The target was the endodeoxyribonuclease RusA, with this sequence: MSTYTAVVLGDPVAQGRPRFSRQGGFVKAYDPAKSRDYKSYVRMIAAQHAPVTPVEGAIEFSLRIYRAIPKGMPKYKREAAKEGRLRPVTKPDVSNVLKGVEDALKGVWYKDDSQIVGYGVLGKWYDERPRIEIMMRELE

The starting binder was this nanobody: QLQLVESGGGLVQAGGSLRLSCTASGSTVPPGWFRQGPGKEREFVAVIVTTIGPTYYVDSVKGRFTISRDNAKNTLYLQMNSLKSEDTAVYYCAALRKENGYYLYWGKGTRVTVSS

A model of the two together, with the target as the first chain:
Amino acid sequence: MSTYTAVVLGDPVAQGRPRFSRQGGFVKAYDPAKSRDYKSYVRMIAAQHAPVTPVEGAIEFSLRIYRAIPKGMPKYKREAAKEGRLRPVTKPDVSNVLKGVEDALKGVWYKDDSQIVGYGVLGKWYDERPRIEIMMRELE
Amino acid sequence: QLQLVESGGGLVQAGGSLRLSCTASGSTVPPGWFRQGPGKEREFVAVIVTTIGPTYYVDSVKGRFTISRDNAKNTLYLQMNSLKSEDTAVYYCAALRKENGYYLYWGKGTRVTVSS
């Protein structure tokens, strides 16, 4: 049973999705370049510790998201945030960051999303050093 | 074939500057810089995703190192300012190559020694 880990510094960027509106034919834009660029960064970091070939067996996946503590936060809230008692309830969603990370790691750590048979920790917190912490555990 | 050649390393006094270069060919993914200090594991230093950014840096070099890219010359640069003894390492240019998966490829490295 093997464990793969990566720490990706910086605030996370979620997987974006195009939005379509039928009002006047308007298409609500998102920034696909920003999402693609973040995935490229995640992929470069993860590849440092990747197996020789992507694993093909069952895997368990964990993602810890650490958001930057807002600069305007009062001292008592900043202390609570550092201790994990105050957690982010703003975008990006854990699920959207996770989707982007899974897409980035496909072909690096594992071959296909169908191999993900379970999740360990999935969550978001504040921290003074914004980052994501990724863990994949090979279950066979 | 992917080919990565680093240059620009050398001996420099603490507080000094060096500019590293990496010529990359055959790569369609952005290259980055890694380094390996004496007795240490190889660590990420910097990556630039497009010609003008965004850029990502390990915390220990942020504000002192600047990564840049010249697509016309297919060249990656690392400007290293305010060098410290802990920056002593072999610096590697690295890139991903897509085959049946993504594989990280390294150049031969260029040695940077920072004397106090």

The site centred on a RusA helix running from Asp37 to Gln48, with Gly107 and Val108 in a neighbouring loop. Numbering is sequential along each chain and follows no antibody scheme. Every structure and outcome you will meet here was computed, and none was measured.

## Mutant 1: Tyr102Lys

Binder Tyr102, in CDR3, lay against target Arg43, Gly107 and Val108, and shared a backbone hydrogen bond with Gly107. With lysine there, predicted affinity was lower than for the start. No reliable pose emerged, so we can only suspect that the ring's packing was missed.

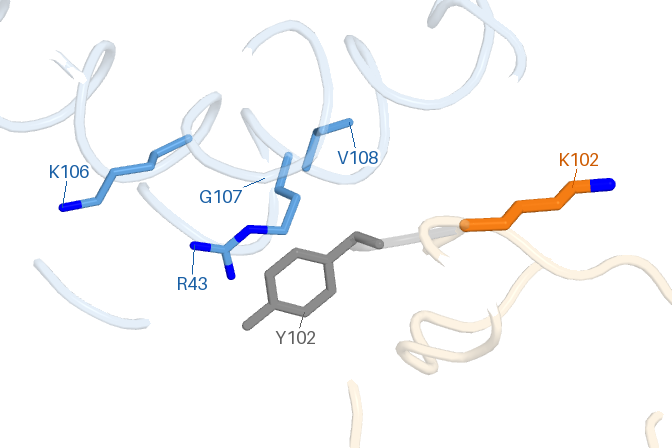
Tyr102Lys, with the old side chain gray, the new one orange, and target Arg43, Gly107 and Val108 blue. Each close-up shows one of several predicted models, with close polar atoms joined by dashes; the text goes by what most predictions agree on, which may be fewer bonds.

## Mutant 2: Val49Phe

Over in CDR2, Val49 touched only target Asp37. The phenylalanine mutant scored far above the start and became the current lead. Its ring reached target Ser40 and Tyr41 as well, probably covering more of the helix, although binder Leu96 lost touch with target Met44.

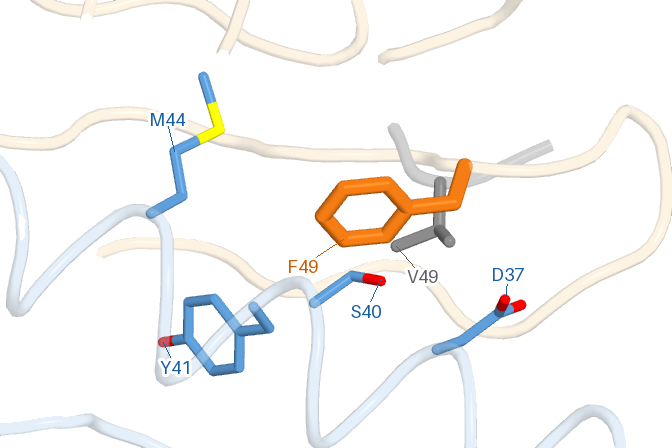
Val49Phe beside target Asp37, Ser40 and Tyr41.

## Mutant 3: Phe49Asn, Pro54Asn and Tyr102Ser

Here small polar residues replaced the Phe49 and Tyr102 rings, along with Pro54, which rested on target Asp37. The result was a poorer predicted binder than the current lead. It sat differently, with Asn49 hydrogen-bonded to target Ala47, and Ser102 to target Leu9 and Tyr41. Losing both rings may have unseated it, but we cannot blame any one substitution.

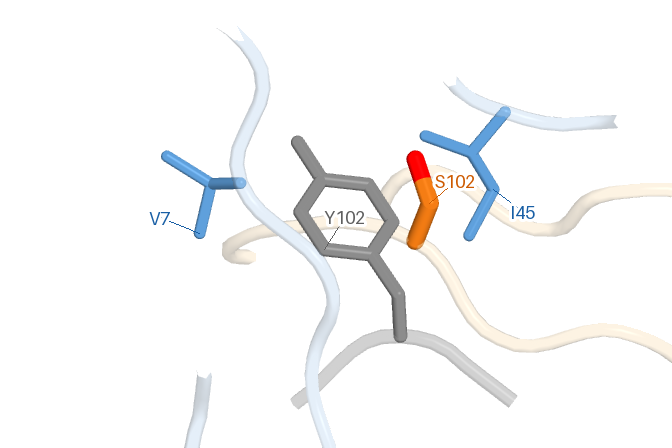
Tyr102Ser near target Val7 and Ile45, with the old binder laid onto the new pose.

## Mutant 4: Pro31Met

In CDR1, Pro31 leaned on target Met44. Predicted binding was much weaker with methionine, which only grazed that residue. Binder Pro30 took up the contact, while binder Tyr56 lost target Tyr38. Perhaps proline's rigidity had helped seat this particular lead.

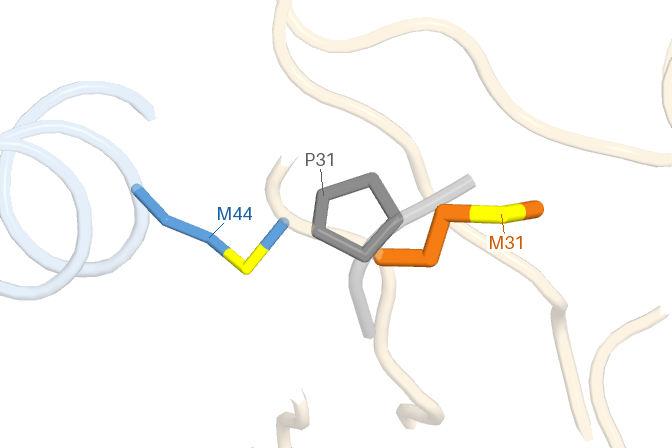
Pro31Met beside target Met44.

## Mutant 5: Tyr56Phe, Leu96Tyr and Tyr102Trp

Before these substitutions, Tyr56 touched target Tyr38 and Tyr41, Leu96 met target Arg43, and Tyr102 spanned the target's helix and loop. The mutant underperformed the current lead by a wide margin in silico. Phe56 kept the same partners, Tyr96 added target Ala47, and Trp102 kept its packing but lost the backbone bond to target Gly107. Extra bulk may have displaced CDR3, though the effects were not separated.

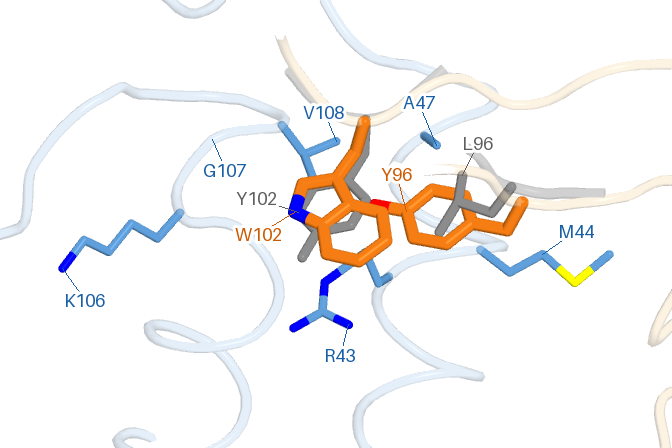
Tyr102Trp and Leu96Tyr among target Arg43, Met44, Ala47 and Gly107.

## Mutant 6: Glu99Asp

Glu99, in CDR3, had no lasting contact with RusA. Shortening it to aspartate left predicted affinity about the same, and the current lead stayed. Binder Leu96 regained target Met44, but Asp99 found no partner either, which probably explains the tolerance.

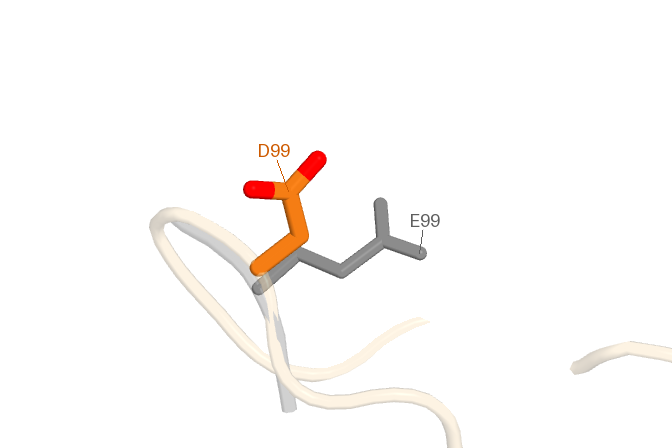
Glu99Asp, with no target residue near enough to draw.

## Mutant 7: Phe49Lys

Now back to Phe49, whose ring covered target Asp37, Ser40 and Tyr41. Lysine there scored far below the current lead, and the complex could not be placed with confidence. You might have expected a salt bridge to Asp37, but a flexible, charged chain apparently made a poor substitute for nonpolar packing.

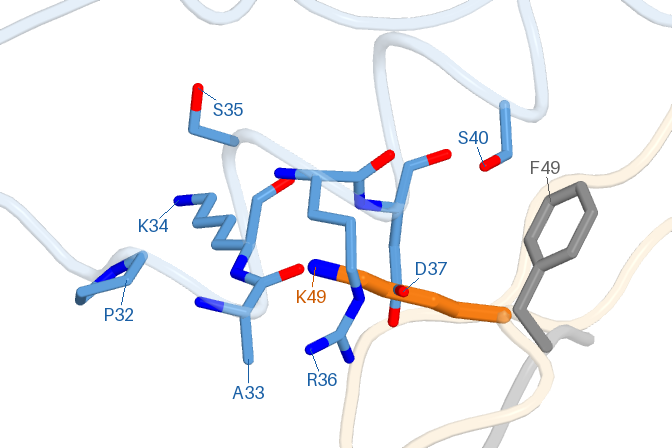
Phe49Lys laid onto the earlier pose, near target Pro32 through Asp37 and Ser40.

## Mutant 8: Pro31Met, Phe49Val and Pro54Thr

This combination altered Pro31, on target Met44, and both Phe49 and Pro54, around target Asp37. Predicted affinity was higher, and all three substitutions were carried forward in the current lead.

Thr54 hydrogen-bonded to Asp37 through both side chain and backbone, which fits the chemistry: threonine has a hydroxyl and a backbone NH, and proline has neither. Val49 kept the ring's partners, while Met31 again only grazed target Met44. Binder Thr51 gained target Ala33 and a backbone bond to Asp37, and binder Val47 reached Met44. The new hydrogen bonds are a plausible explanation, especially since Pro31Met alone had hurt, but Pro54Thr was never tested by itself.

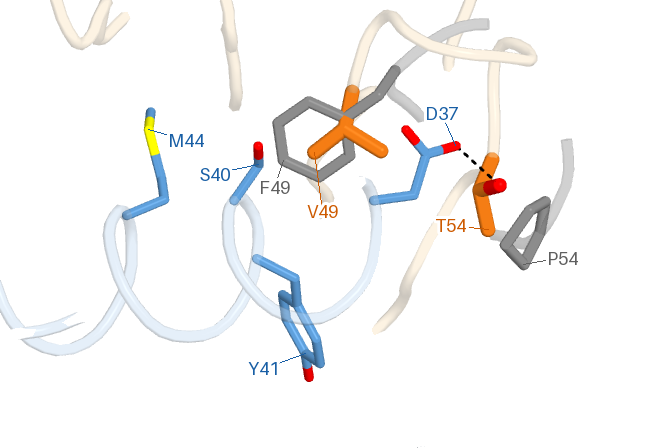
Phe49Val and Pro54Thr beside target Asp37, Ser40 and Tyr41.

## Mutant 9: Leu96Tyr

Leu96, in CDR3, now nestled against target Arg43 and Met44. Tyrosine alone made a far poorer predicted binder. It traded Met44 for target Ala47, and binder Tyr102 lost its backbone bond to target Gly107. That bond had also vanished in mutant 5, suggesting that a ring at 96 pushed CDR3 out of place.

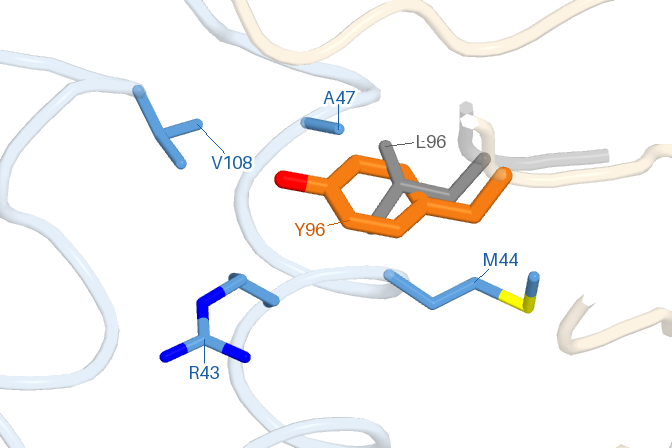
Leu96Tyr among target Arg43, Met44, Ala47 and Val108.

## Mutant 10: Met31Tyr

Binder Met31 made only glancing contact with target Met44. With tyrosine, predicted binding was far weaker. The ring did settle on Met44, and binder Arg42 gained a backbone bond to target Gln48. But binder Thr54 lost its backbone bond to target Asp37, and binder Val47 and Val49 lost some packing. Accommodating the ring seemingly came at CDR2's expense.

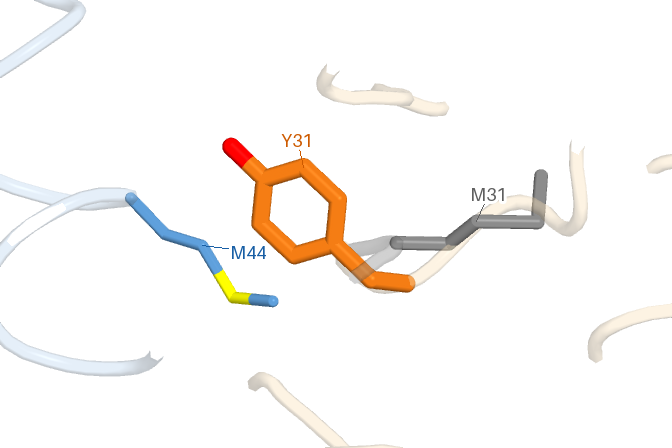
Met31Tyr beside target Met44.

## Mutant 11: Thr54His

Binder Thr54 held target Asp37 through side chain and backbone. Histidine scored about level with the current lead, so threonine stayed. His54 still touched Asp37 and hydrogen-bonded to it, although the backbone bonds from binder positions 51 and 54 disappeared. A side-chain donor may have been enough.

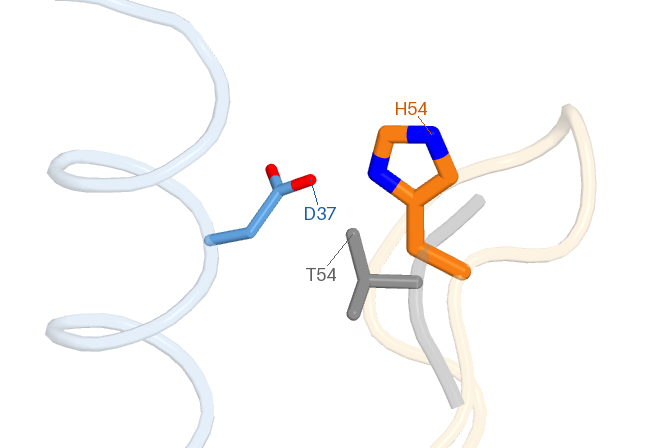
Thr54His beside target Asp37.

## Mutant 12: Ile52Ser

Ile52, in CDR2, made a backbone hydrogen bond to target Asp37. The serine mutant outperformed the current lead in silico and replaced it. Ser52 bonded to Asp37 through its side chain, and binder Phe34 gained target Ile45, though some packing elsewhere was lost. A small hydroxyl probably suited the carboxylate better than a greasy branch did.

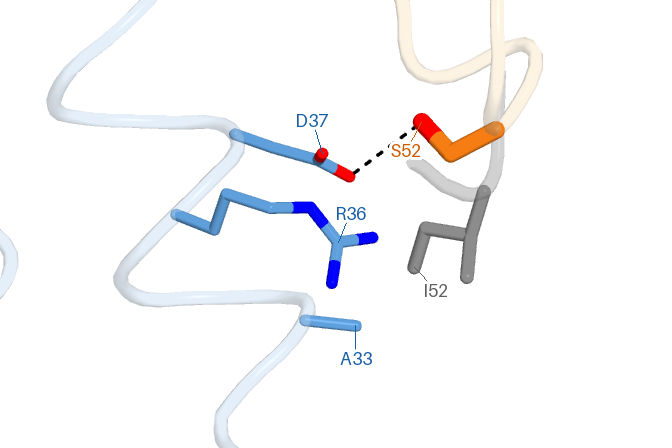
Ile52Ser near target Ala33, Arg36 and Asp37.

## Mutant 13: Ala94Val, Tyr102Ile and Leu104Ser

Ala94 just brushed target Met44, Tyr102 held the target loop, and Leu104 lay across target Met44, Ala47 and Gln48. Changing all three gave lower predicted affinity. Val94 met Met44 more fully, but Ile102 lost target Gly107 and its backbone bond, and Ser104 scarcely reached the helix. Together, those losses likely outweighed the gain.

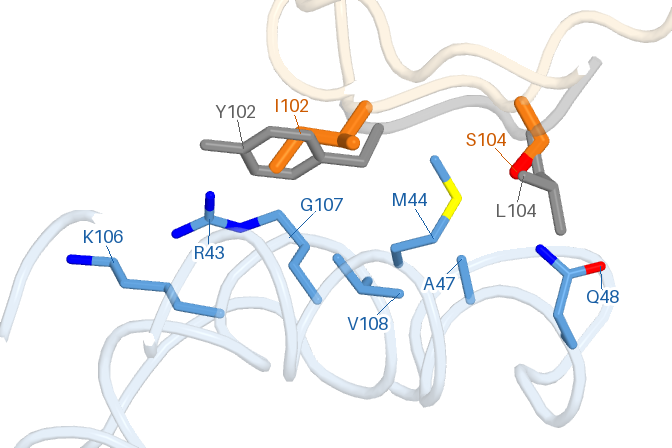
Tyr102Ile and Leu104Ser near target Arg43, Met44, Ala47, Gln48 and Gly107.

## Mutant 14: Tyr102Asp

Next, aspartate replaced the Tyr102 ring that lay on target Arg43, Gly107 and Val108. This mutant scored below the current lead. Asp102 touched only Gly107, without the backbone bond, and formed no salt bridge to Arg43. With either charge faring worse, the position appeared to depend on tyrosine's shape.

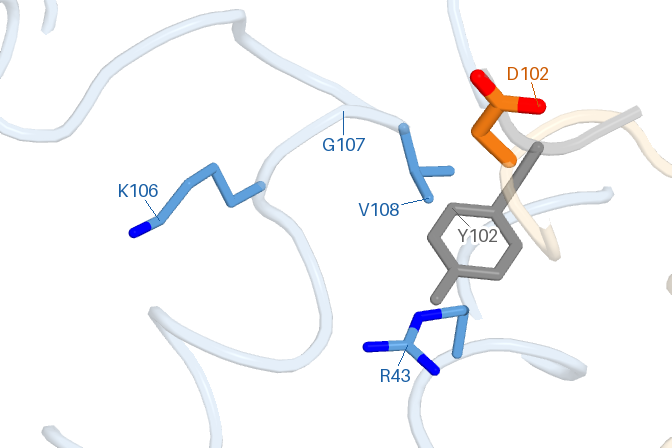
Tyr102Asp beside target Arg43, Gly107 and Val108.

## Mutant 15: Gly32Asp

Binder Gly32 sat just within reach of target Met44. Aspartate made predicted binding much weaker. There was no trustworthy pose to explain why, though there may have been little room for a charged side chain beside the methionine.

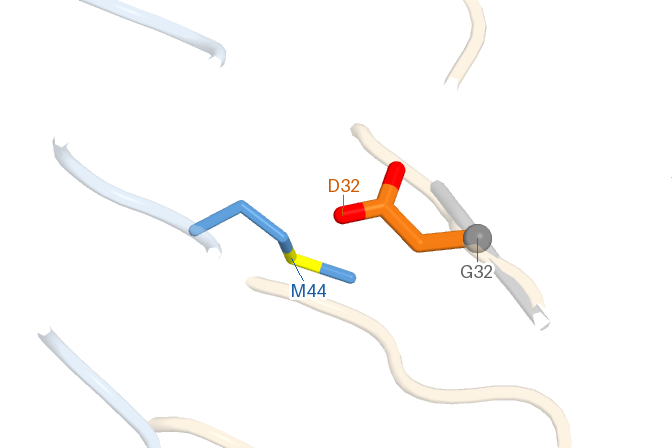
Gly32Asp laid onto the earlier pose, beside target Met44.

## Mutant 16: Gly101Tyr

Gly101, in CDR3, lightly touched target Gly107. The tyrosine mutant underperformed the current lead in silico. Its ring reached target Arg43 while binder Tyr102 lost that contact, so the neighbours may have competed for one surface.

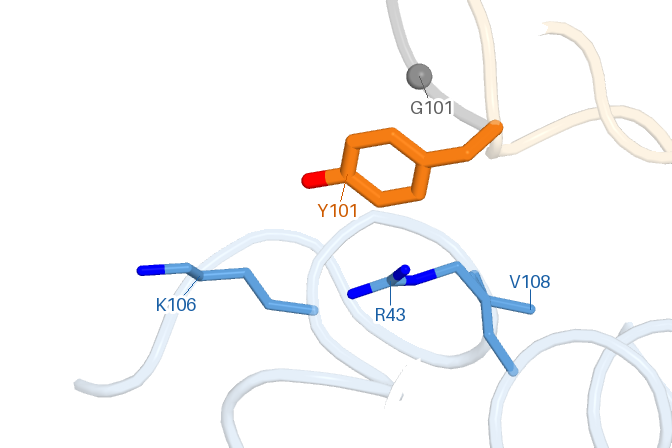
Gly101Tyr near target Arg43, Lys106 and Val108, with the old binder laid onto the new pose.

## What RusA asked of a binder

The best design overall was mutant 12, a far better predicted binder than the start, with a confidently modelled interface. It carried Pro31Met, Ile52Ser and Pro54Thr: QLQLVESGGGLVQAGGSLRLSCTASGSTVPMGWFRQGPGKEREFVAVIVTTSGTTYYVDSVKGRFTISRDNAKNTLYLQMNSLKSEDTAVYYCAALRKENGYYLYWGKGTRVTVSS

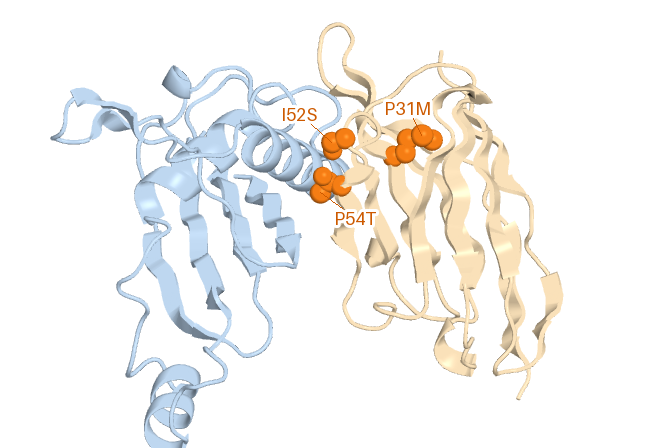
The final complex, with RusA pale blue, the binder pale orange, and side chains that differ from the start as orange spheres.

So what did the predictions favor? Around target Asp37, they favored hydrogen-bond donors: serine at binder position 52, and threonine or histidine at 54. Position 49 did best when nonpolar, with phenylalanine far ahead in the starting background and valine serving in the final one.

Along the helix, the best design kept a hydrophobic face. Binder Phe44, Val47 and Tyr56 covered target Tyr41, while binder Pro30, Phe34, Leu96 and Leu104 surrounded target Met44, though most were never varied alone. At the target loop, the predictions preferred binder Tyr102, with its backbone bond to target Gly107 intact.

They disfavored the charges tried at binder positions 32, 49 and 102, and tyrosine at 31, 96 and 101, where each added ring won a contact but cost others that the binder already had.